The target was an Ead/Ea22-like family protein, or possibly a single domain of one. Its sequence was: MSINKGEPMSNIDKQALLGADKHANQHRLSRLIIEANSAELRAIAEAVEQYTDQLIAALADSEKRIAELESKLSKPVLLPKTNGYWTEQEKAYEEAITLAKRQVRLAGFSVEDM

The site was largely helical, running from about Leu18 to Leu59 of the target, with a short loop at Asn37 and Ser38. The binder was a 75-residue, three-helix minibinder that started as: SSIAEKIERLDKLLDKGIAKIKRAAAANADEEEEEERERDRERERAARRGGGITRKEAARAIDIMRDIQRQFNSL

Co-folded model of the target and the binder:
């Protein structure tokens, strides 16, 4: 049933599913507005439509911002190449760069050579 | 979050709308006369022309609004 340890759906997944459901409810709401003869019912339904449109737009904007942040975070951190050279000064430099690469990876980022 | 706050406001907006729709539909039904049944077809046409909310319209509108509530509250 659940394959990923019961973790809830991401906000992006929820927003995508909500968008599909919104189309169905938007259609029903539009029909209600068109078919209503009551000014009171039409006003209530239009207020709901206007607010749900604003909410959907806000969710889409949030989804876009999340995707932009995820893209930035997925970029590898650029660190100098390590060549495996063996003079004493080169050993200290290579070890420091190797340690930095490990720490960056432990923090959850990818590393690429400059 | 701002999104959670907006969903909460939608929930309250829908509760208010449903309550208003129920009151408007009930107000039309409170004019009880024994002969009102025979005039139900005429009253239904008049309510639609005169802007009243029929019981059938109210039920459909409430169903739609509750579906919207469930949709957004499932986030």
């Amino acid at each position: 049933m659940s394959i990923n340890k019961g973790e809830p759906m991401s906000n992006i997944d929820k927003q995508a599913l909500l968008g599909a459901d919104k189309h169905a409810n938007q259609h029903r709401l539009s029909r209600l507005i068109i078919e209503a003869n009551s000014a009171e019912l039409r006003a209530i339904a239009e207020a709901v439509e206007q607010y749900t449109d604003q909410l959907i737009a806000a969710l889409a904007d949030s989804e876009k911002r999340i995707a932009e942040l995820e893209s930035k975070l997925s970029k590898p951190v650029l660190l100098p190449k390590t060549n495996g050279y063996w003079t004493e000064q080169e050993k200290a430099y290579e070890e420091a760069i190797t340690l930095a690469k490990r720490q960056v990876r432990l923090a959850g980022f990818s590393v690429e050579d400059m | 979050s701002s999104i959670a706050e907006k969903i909460e406001r939608l929930d309250k907006l829908l509760d208010k709308g449903i309550a208003k729709i129920k009151r408007a539909a009930a107000a039309n039904a409170d004019e009880e006369e024994e002969e009102e049944r025979e005039r139900d077809r005429e009253r239904e046409r008049a309510a639609r022309r005169g802007g009243g909310i029929t019981r059938k319209e109210a039920a459909r509108a409430i169903d739609i609004m509750r579906d919207i509530q469930r949709q957004f509250n499932s986030l």

Every structure and ranking here reflected how a prediction model saw the interface, and none came from an experiment. Each mutant was made from, and compared with, the working design, meaning the best binder so far. Mutations were always in the binder.

The first mutant changed Glu57 to Asp and Gln71 to Thr, both in helix 3. Glu57 had rested on target Leu41, while Gln71 had touched target Asp21 and hydrogen-bonded to Asn25. It ranked better and became the working design. The shorter side chains kept the Leu41 contact and the Asn25 bond, though the Asp21 contact went. Binder Ile64 gained target Leu29, and binder Arg60 replaced Ala61 against target Leu32, so helix 3 may have settled more favorably.

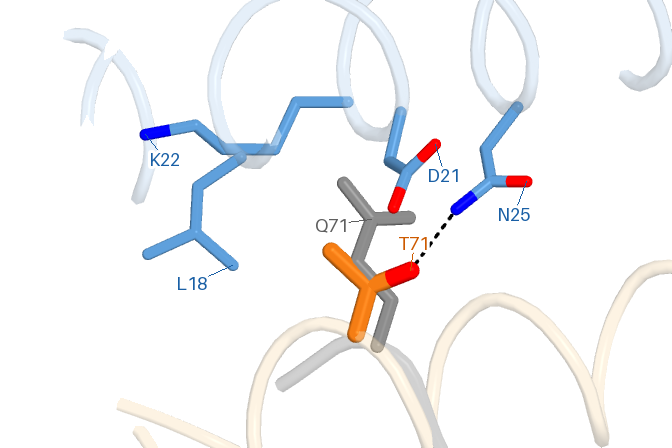
Gln71 to Thr near target Asp21 and Asn25, with the old side chain in gray, the new one in orange and target residues in blue. Dashes in these pictures mark polar contacts in a single prediction; some don't hold up in repeat predictions, and the text doesn't count them.

Next came Lys6 to Met and Ala46 to Glu. Lys6, in helix 1, had lain against target Leu55 and made a backbone hydrogen bond to Tyr51; Ala46, in helix 2, had no regular partner. The predicted effect was negative. Met6 kept the bond and touched more of the target, while Glu46 stayed unengaged. Elsewhere, binder Thr71 lost its bond to target Asn25 and binder Ile64 left target Leu32, which may have outweighed the gains.

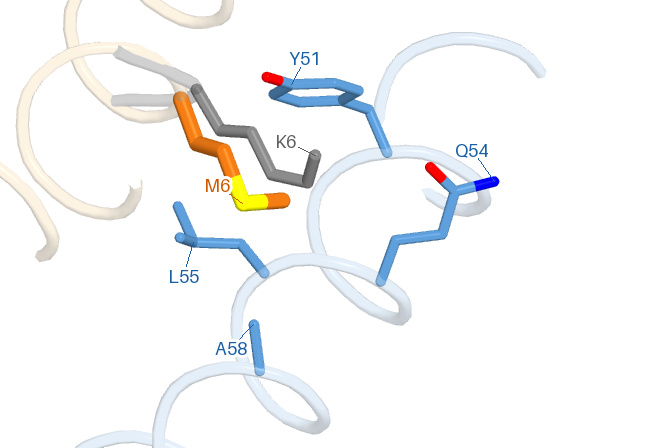
Lys6 to Met beside target Tyr51, Gln54, Leu55 and Ala58.

Arg9 to Gln was paired with Met65 to Phe. Arg9, in helix 1, had leaned on target Tyr51, and Met65, in helix 3, had only grazed target Ile44, Ala45 and Val48. The pair was predicted to boost binding and was carried forward. Gln9 hardly reached Tyr51, but Phe65 packed against Ile44 and Val48. A broad, rigid ring filling this hydrophobic patch seemed the likelier source of the gain.

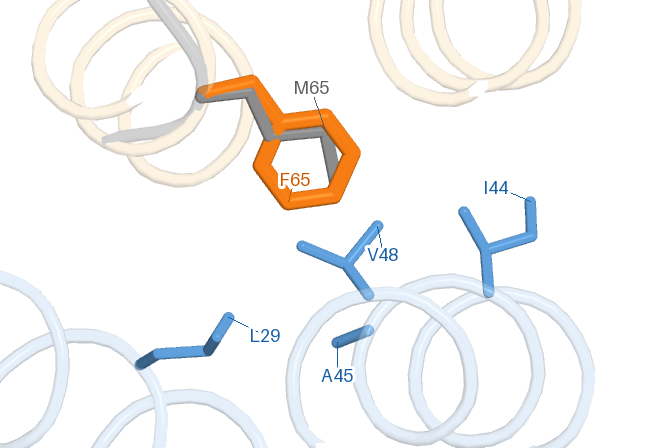
Met65 to Phe among target Leu29, Ile44, Ala45 and Val48.

The following mutant combined Thr54 to Pro with Phe72 to Tyr. Thr54 sat in the loop before helix 3 with no lasting target contact, and Phe72 had met target Leu55, Ile56 and Leu59. This mutant ranked better, so both mutations joined the working design. Tyr72 kept the leucines and traded Ile56 for Lys22, a polar neighbor that might suit its hydroxyl. Pro54 remained off the target but may have stiffened the loop. Binder Ala61 regained target Leu32, although some contacts around the loop were lost.

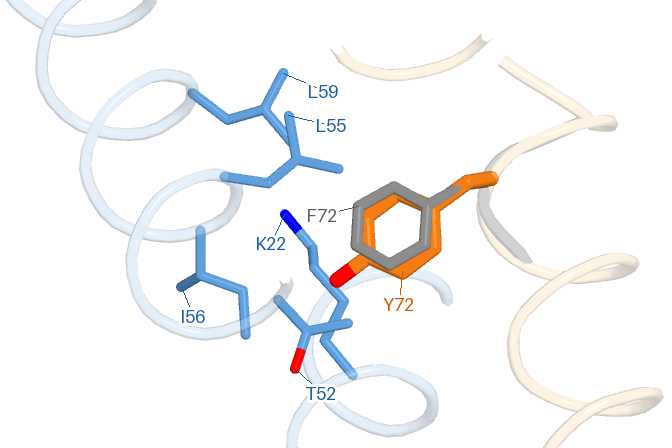
Phe72 to Tyr with target Lys22, Thr52, Leu55, Ile56 and Leu59.

Ile68 to Glu and Tyr72 to Gln altered the late turns of helix 3, where Ile68 had touched target Asn25 and Tyr72 had spanned target Lys22, Leu55 and Leu59. The mutant ranked far worse. The model could not place it with confidence, leaving no new contacts to read. Putting polar groups where bulky side chains had covered the target probably removed too much hydrophobic packing.

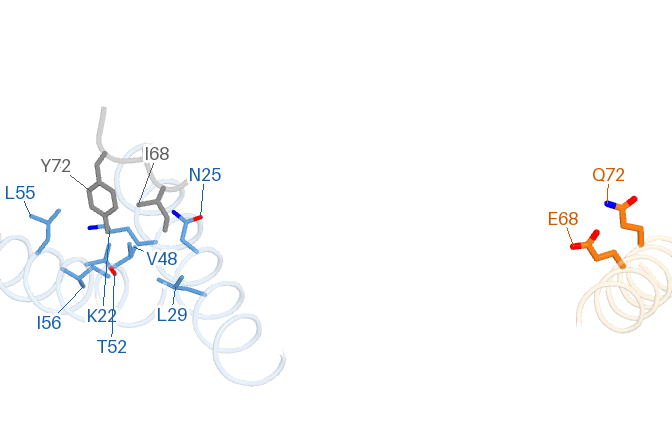
Ile68 to Glu and Tyr72 to Gln, overlaid on the earlier design's pose near target Lys22, Asn25 and Leu55.

In helix 1, Ile3 to Leu was tried with Leu14 to Met. Ile3 had contacted target Ala58 and Leu59, and Leu14 had contacted target Val48. These mutations were predicted to diminish binding. Met14 still met Val48, but Leu3 reached only Leu59, and binder Leu10 came off target Thr52. Since both new residues were hydrophobic, side-chain shape appeared to matter along this face.

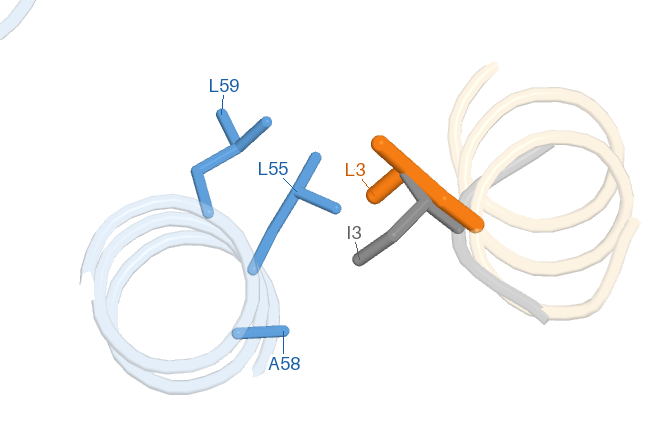
Ile3 to Leu beside target Leu55, Ala58 and Leu59.

Arg60 to Lys and Ile64 to Pro fell a turn apart in helix 3. Arg60 had lain on target Leu32 and formed a salt bridge with Glu35; Ile64 had nestled among target Arg28, Leu29 and Leu32. The predicted effect was strongly negative, and no reliable binding arrangement emerged. Proline was the main suspect, because it lacks the backbone NH needed in mid-helix.

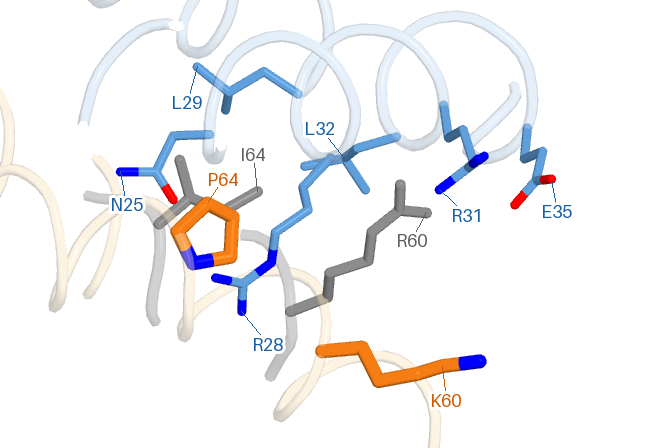
Ile64 to Pro and Arg60 to Lys facing target Arg28, Leu29, Leu32 and Glu35.

Phe65 to Met and Tyr72 to Phe restored two starting residues. Phe65 had covered target Ile44 and Val48, and Tyr72 had touched target Lys22, Leu55 and Leu59. The result ranked worse. Phe72 kept the same partners, whereas Met65 again only brushed its patch. That pointed toward the ring at position 65, though the tyrosine hydroxyl could also have contributed.

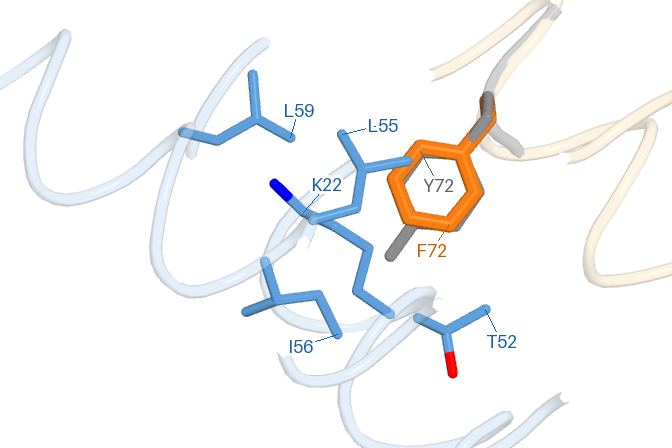
Tyr72 to Phe near target Lys22, Leu55 and Leu59.

Another mutant carried Ile21 to Leu and Ala61 to Leu. Ile21, in helix 1, had sat against target Leu41 and Ile44, and Ala61, in helix 3, against target Leu32. Predicted binding was greatly diminished, and the binder's placement became uncertain. A leucine may have been too large for the space at position 61, but the altered branching at 21 could not be excluded.

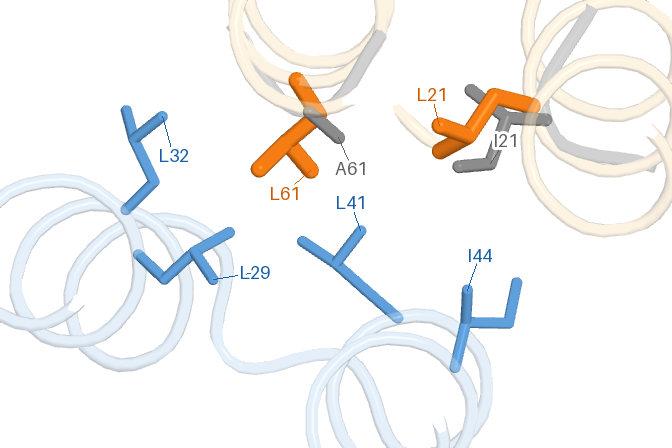
Ala61 to Leu and Ile21 to Leu among target Leu29, Leu32, Leu41 and Ile44.

Lys6 to Met returned, this time with Arg48 to Glu. Lys6 had its backbone bond to target Tyr51 and contacts with Leu55 and Ala58. Arg48, in helix 2, had touched target Asn37 and shared a backbone hydrogen bond with it. The ranking was essentially unchanged, and the working design stood. Met6 kept its bond and touched Tyr51, Gln54 and Leu55, while Glu48 let go of the target. Either the Asn37 contact mattered little or the two effects canceled.

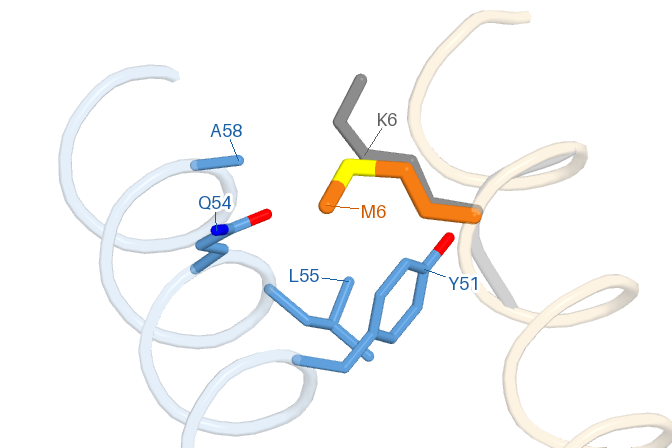
Lys6 to Met alongside target Tyr51, Gln54, Leu55 and Ala58.

Leu10 to His went in together with Ala61 to Arg. Leu10, in helix 1, had packed against target Tyr51 and Thr52, and Ala61 against target Leu32. This combination ranked far worse, with no trustworthy docked position. Both mutations put polar groups into nonpolar packing. A second large residue at 61 also fitted the idea of limited room there, without establishing it.

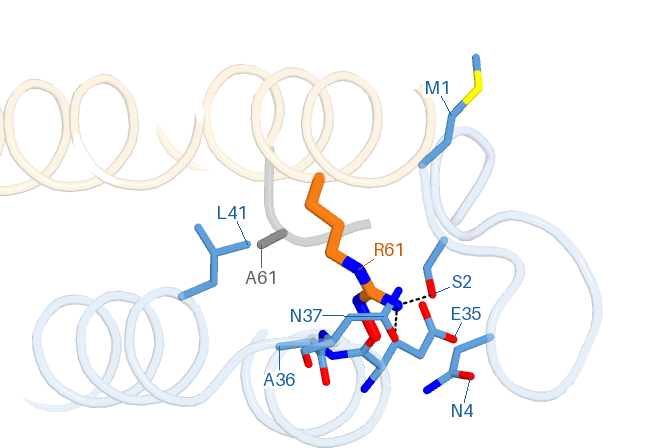
Ala61 to Arg, drawn with target residues including Glu35, Ala36, Asn37 and Leu41.

Then came Glu44 to Ser and Phe65 to Val. Binder Glu44, in helix 2, had only skimmed target Asn37, while Phe65 had pressed on target Ile44 and Val48. The predicted effect was negative and large. Neither new residue held a consistent contact. Helix 1 also lost its bond to target Tyr51 and contacts with Thr52 and Val48, despite some gains late in helix 3. Valine was probably too short to reach the patch that phenylalanine had filled.

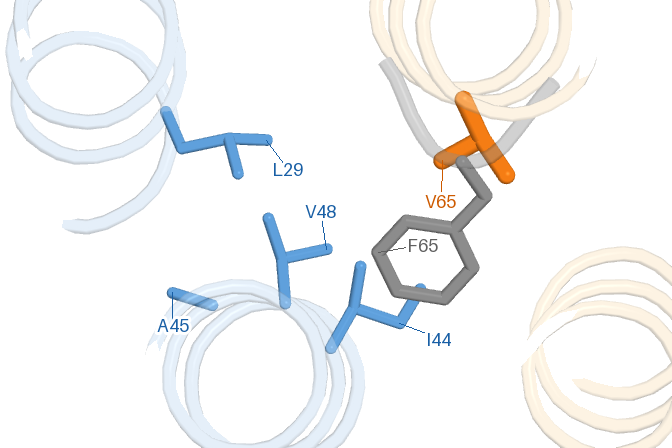
Phe65 to Val opposite target Leu29, Ile44, Ala45 and Val48.

Arg48 to Gln accompanied Ile64 to Gly. Arg48 had engaged target Asn37, and Ile64 target Arg28, Leu29 and Leu32. The mutant was predicted to diminish binding sharply. Gln48 lost its partner and Gly64 scarcely touched Arg28, although binder Ile68 picked up target Leu29. Because an earlier mutant had tolerated losing the Asn37 contact, glycine was the likelier cause: it has no side chain to pack and tends to loosen helices.

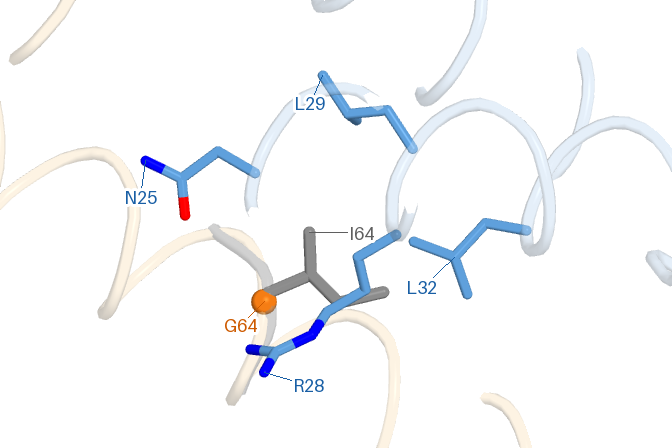
Ile64 to Gly near target Asn25, Arg28, Leu29 and Leu32.

Ile21 to Trp and Ile53 to Leu changed two residues that shared target Leu41. Ile21 had also touched target Ile44, and Ile53 lay in the loop before helix 3. The design ranked far worse. Both kept their partners, Trp21 added target Glu40, and binder Lys20 formed a salt bridge with that glutamate. However, binder Lys6, Ala61 and Leu75 lost their links to target Tyr51, Leu32 and Leu59, respectively. The bulky indole may have shifted the binder, gaining local contact at the expense of the overall fit.

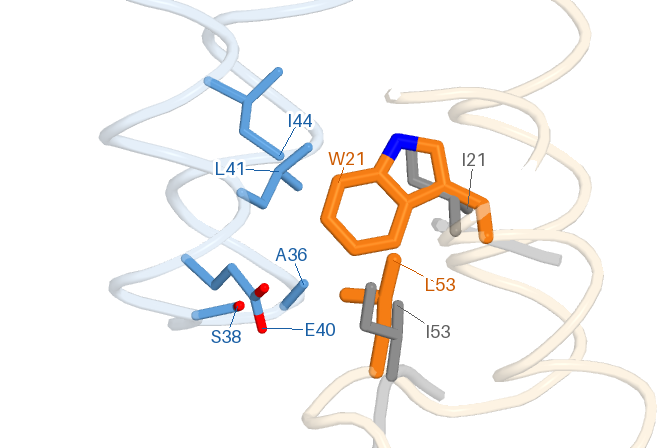
Ile21 to Trp and Ile53 to Leu around target Glu40, Leu41 and Ile44.

Lys6 to His was combined with Arg60 to Lys. Lys6 had engaged target Tyr51, Leu55 and Ala58, and Arg60 had held target Leu32 and Glu35. The predicted effect was negative. His6 stayed with Tyr51 alone, and Lys60 lost the salt bridge, barely reaching Glu35. Arginine's longer reach may have mattered more than charge alone, though the losses around position 6 could also have explained the drop. This milder decline supported proline as the main problem in the earlier Lys60 mutant.

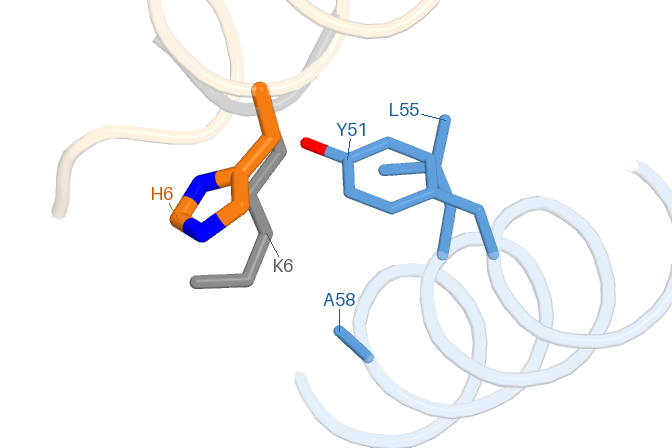
Lys6 to His beside target Tyr51, Leu55 and Ala58.

Ile21 to Lys was made along with Arg60 to His. Ile21 had packed against target Leu41 and Ile44, and Arg60 had touched target Leu32 while pairing with Glu35. This mutant ranked far worse, and the model found no convincing way to dock it. Lysine brought a charge to a hydrophobic patch, while the shorter, mostly neutral histidine was unlikely to sustain the salt bridge.

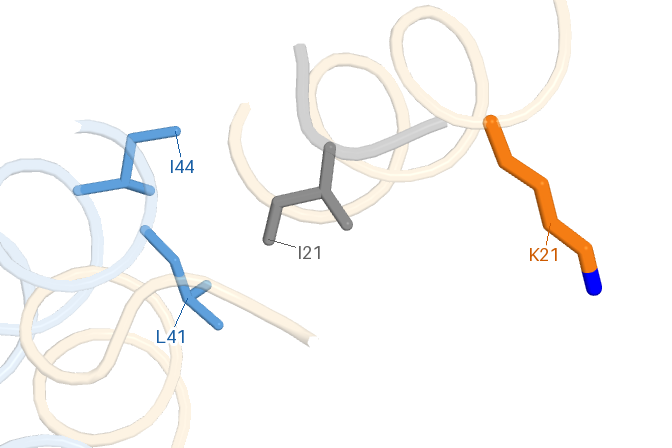
Ile21 to Lys, superimposed on the earlier design's pose next to target Leu41 and Ile44.

The best design overall carried Arg9 to Gln, Thr54 to Pro, Glu57 to Asp, Met65 to Phe, Gln71 to Thr and Phe72 to Tyr. It ranked far better than the start, with a confidently predicted interface. Its sequence was: SSIAEKIEQLDKLLDKGIAKIKRAAAANADEEEEEERERDRERERAARRGGGIPRKDAARAIDIFRDIQRTYNSL

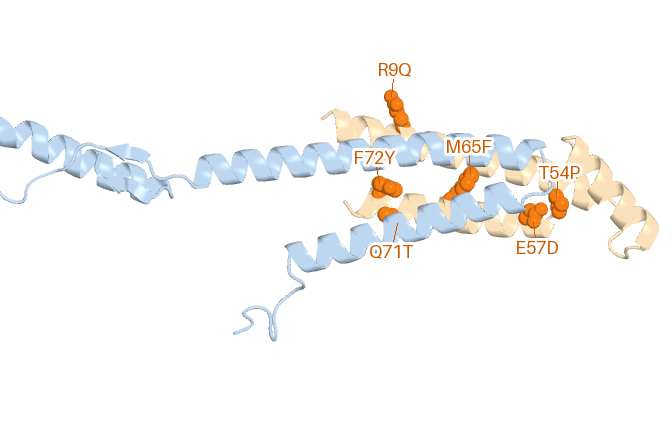
The final complex, with the target in pale blue, the binder in pale orange and side chains that differ from the start as orange spheres.

The predictions favored a closely fitted hydrophobic face built from binder helices 1 and 3, although paired mutations left each residue's share uncertain. In helix 1, Ile3, Ile7, Leu10, Leu13, Leu14 and Ile21 supplied aliphatic side chains along the target from Leu59 back to Leu41, with loop residue Ile53 also on Leu41. Helix 3 did best with a small Ala61 against target Leu32, a branched Ile64 against Leu29 and Leu32, and a nonpolar Ile68 by Asn25. Aromatic rings were preferred at 65, over target Ile44 and Val48, and at 72, beside target Lys22, Leu55 and Leu59.

The favored polar contacts were salt bridges from binder Arg60 to target Glu35 and from binder Asp67 to target Arg28, plus hydrogen bonds from binder Thr71 to target Asn25 and, in the final model, from binder Gln9 and the Lys6 backbone to target Tyr51. The predictions argued against polar or charged replacements at binder positions 10, 21 and 68, losing the ring at 65 or 72, adding bulk at 21 or 61, shortening Arg60, and placing proline or glycine at 64.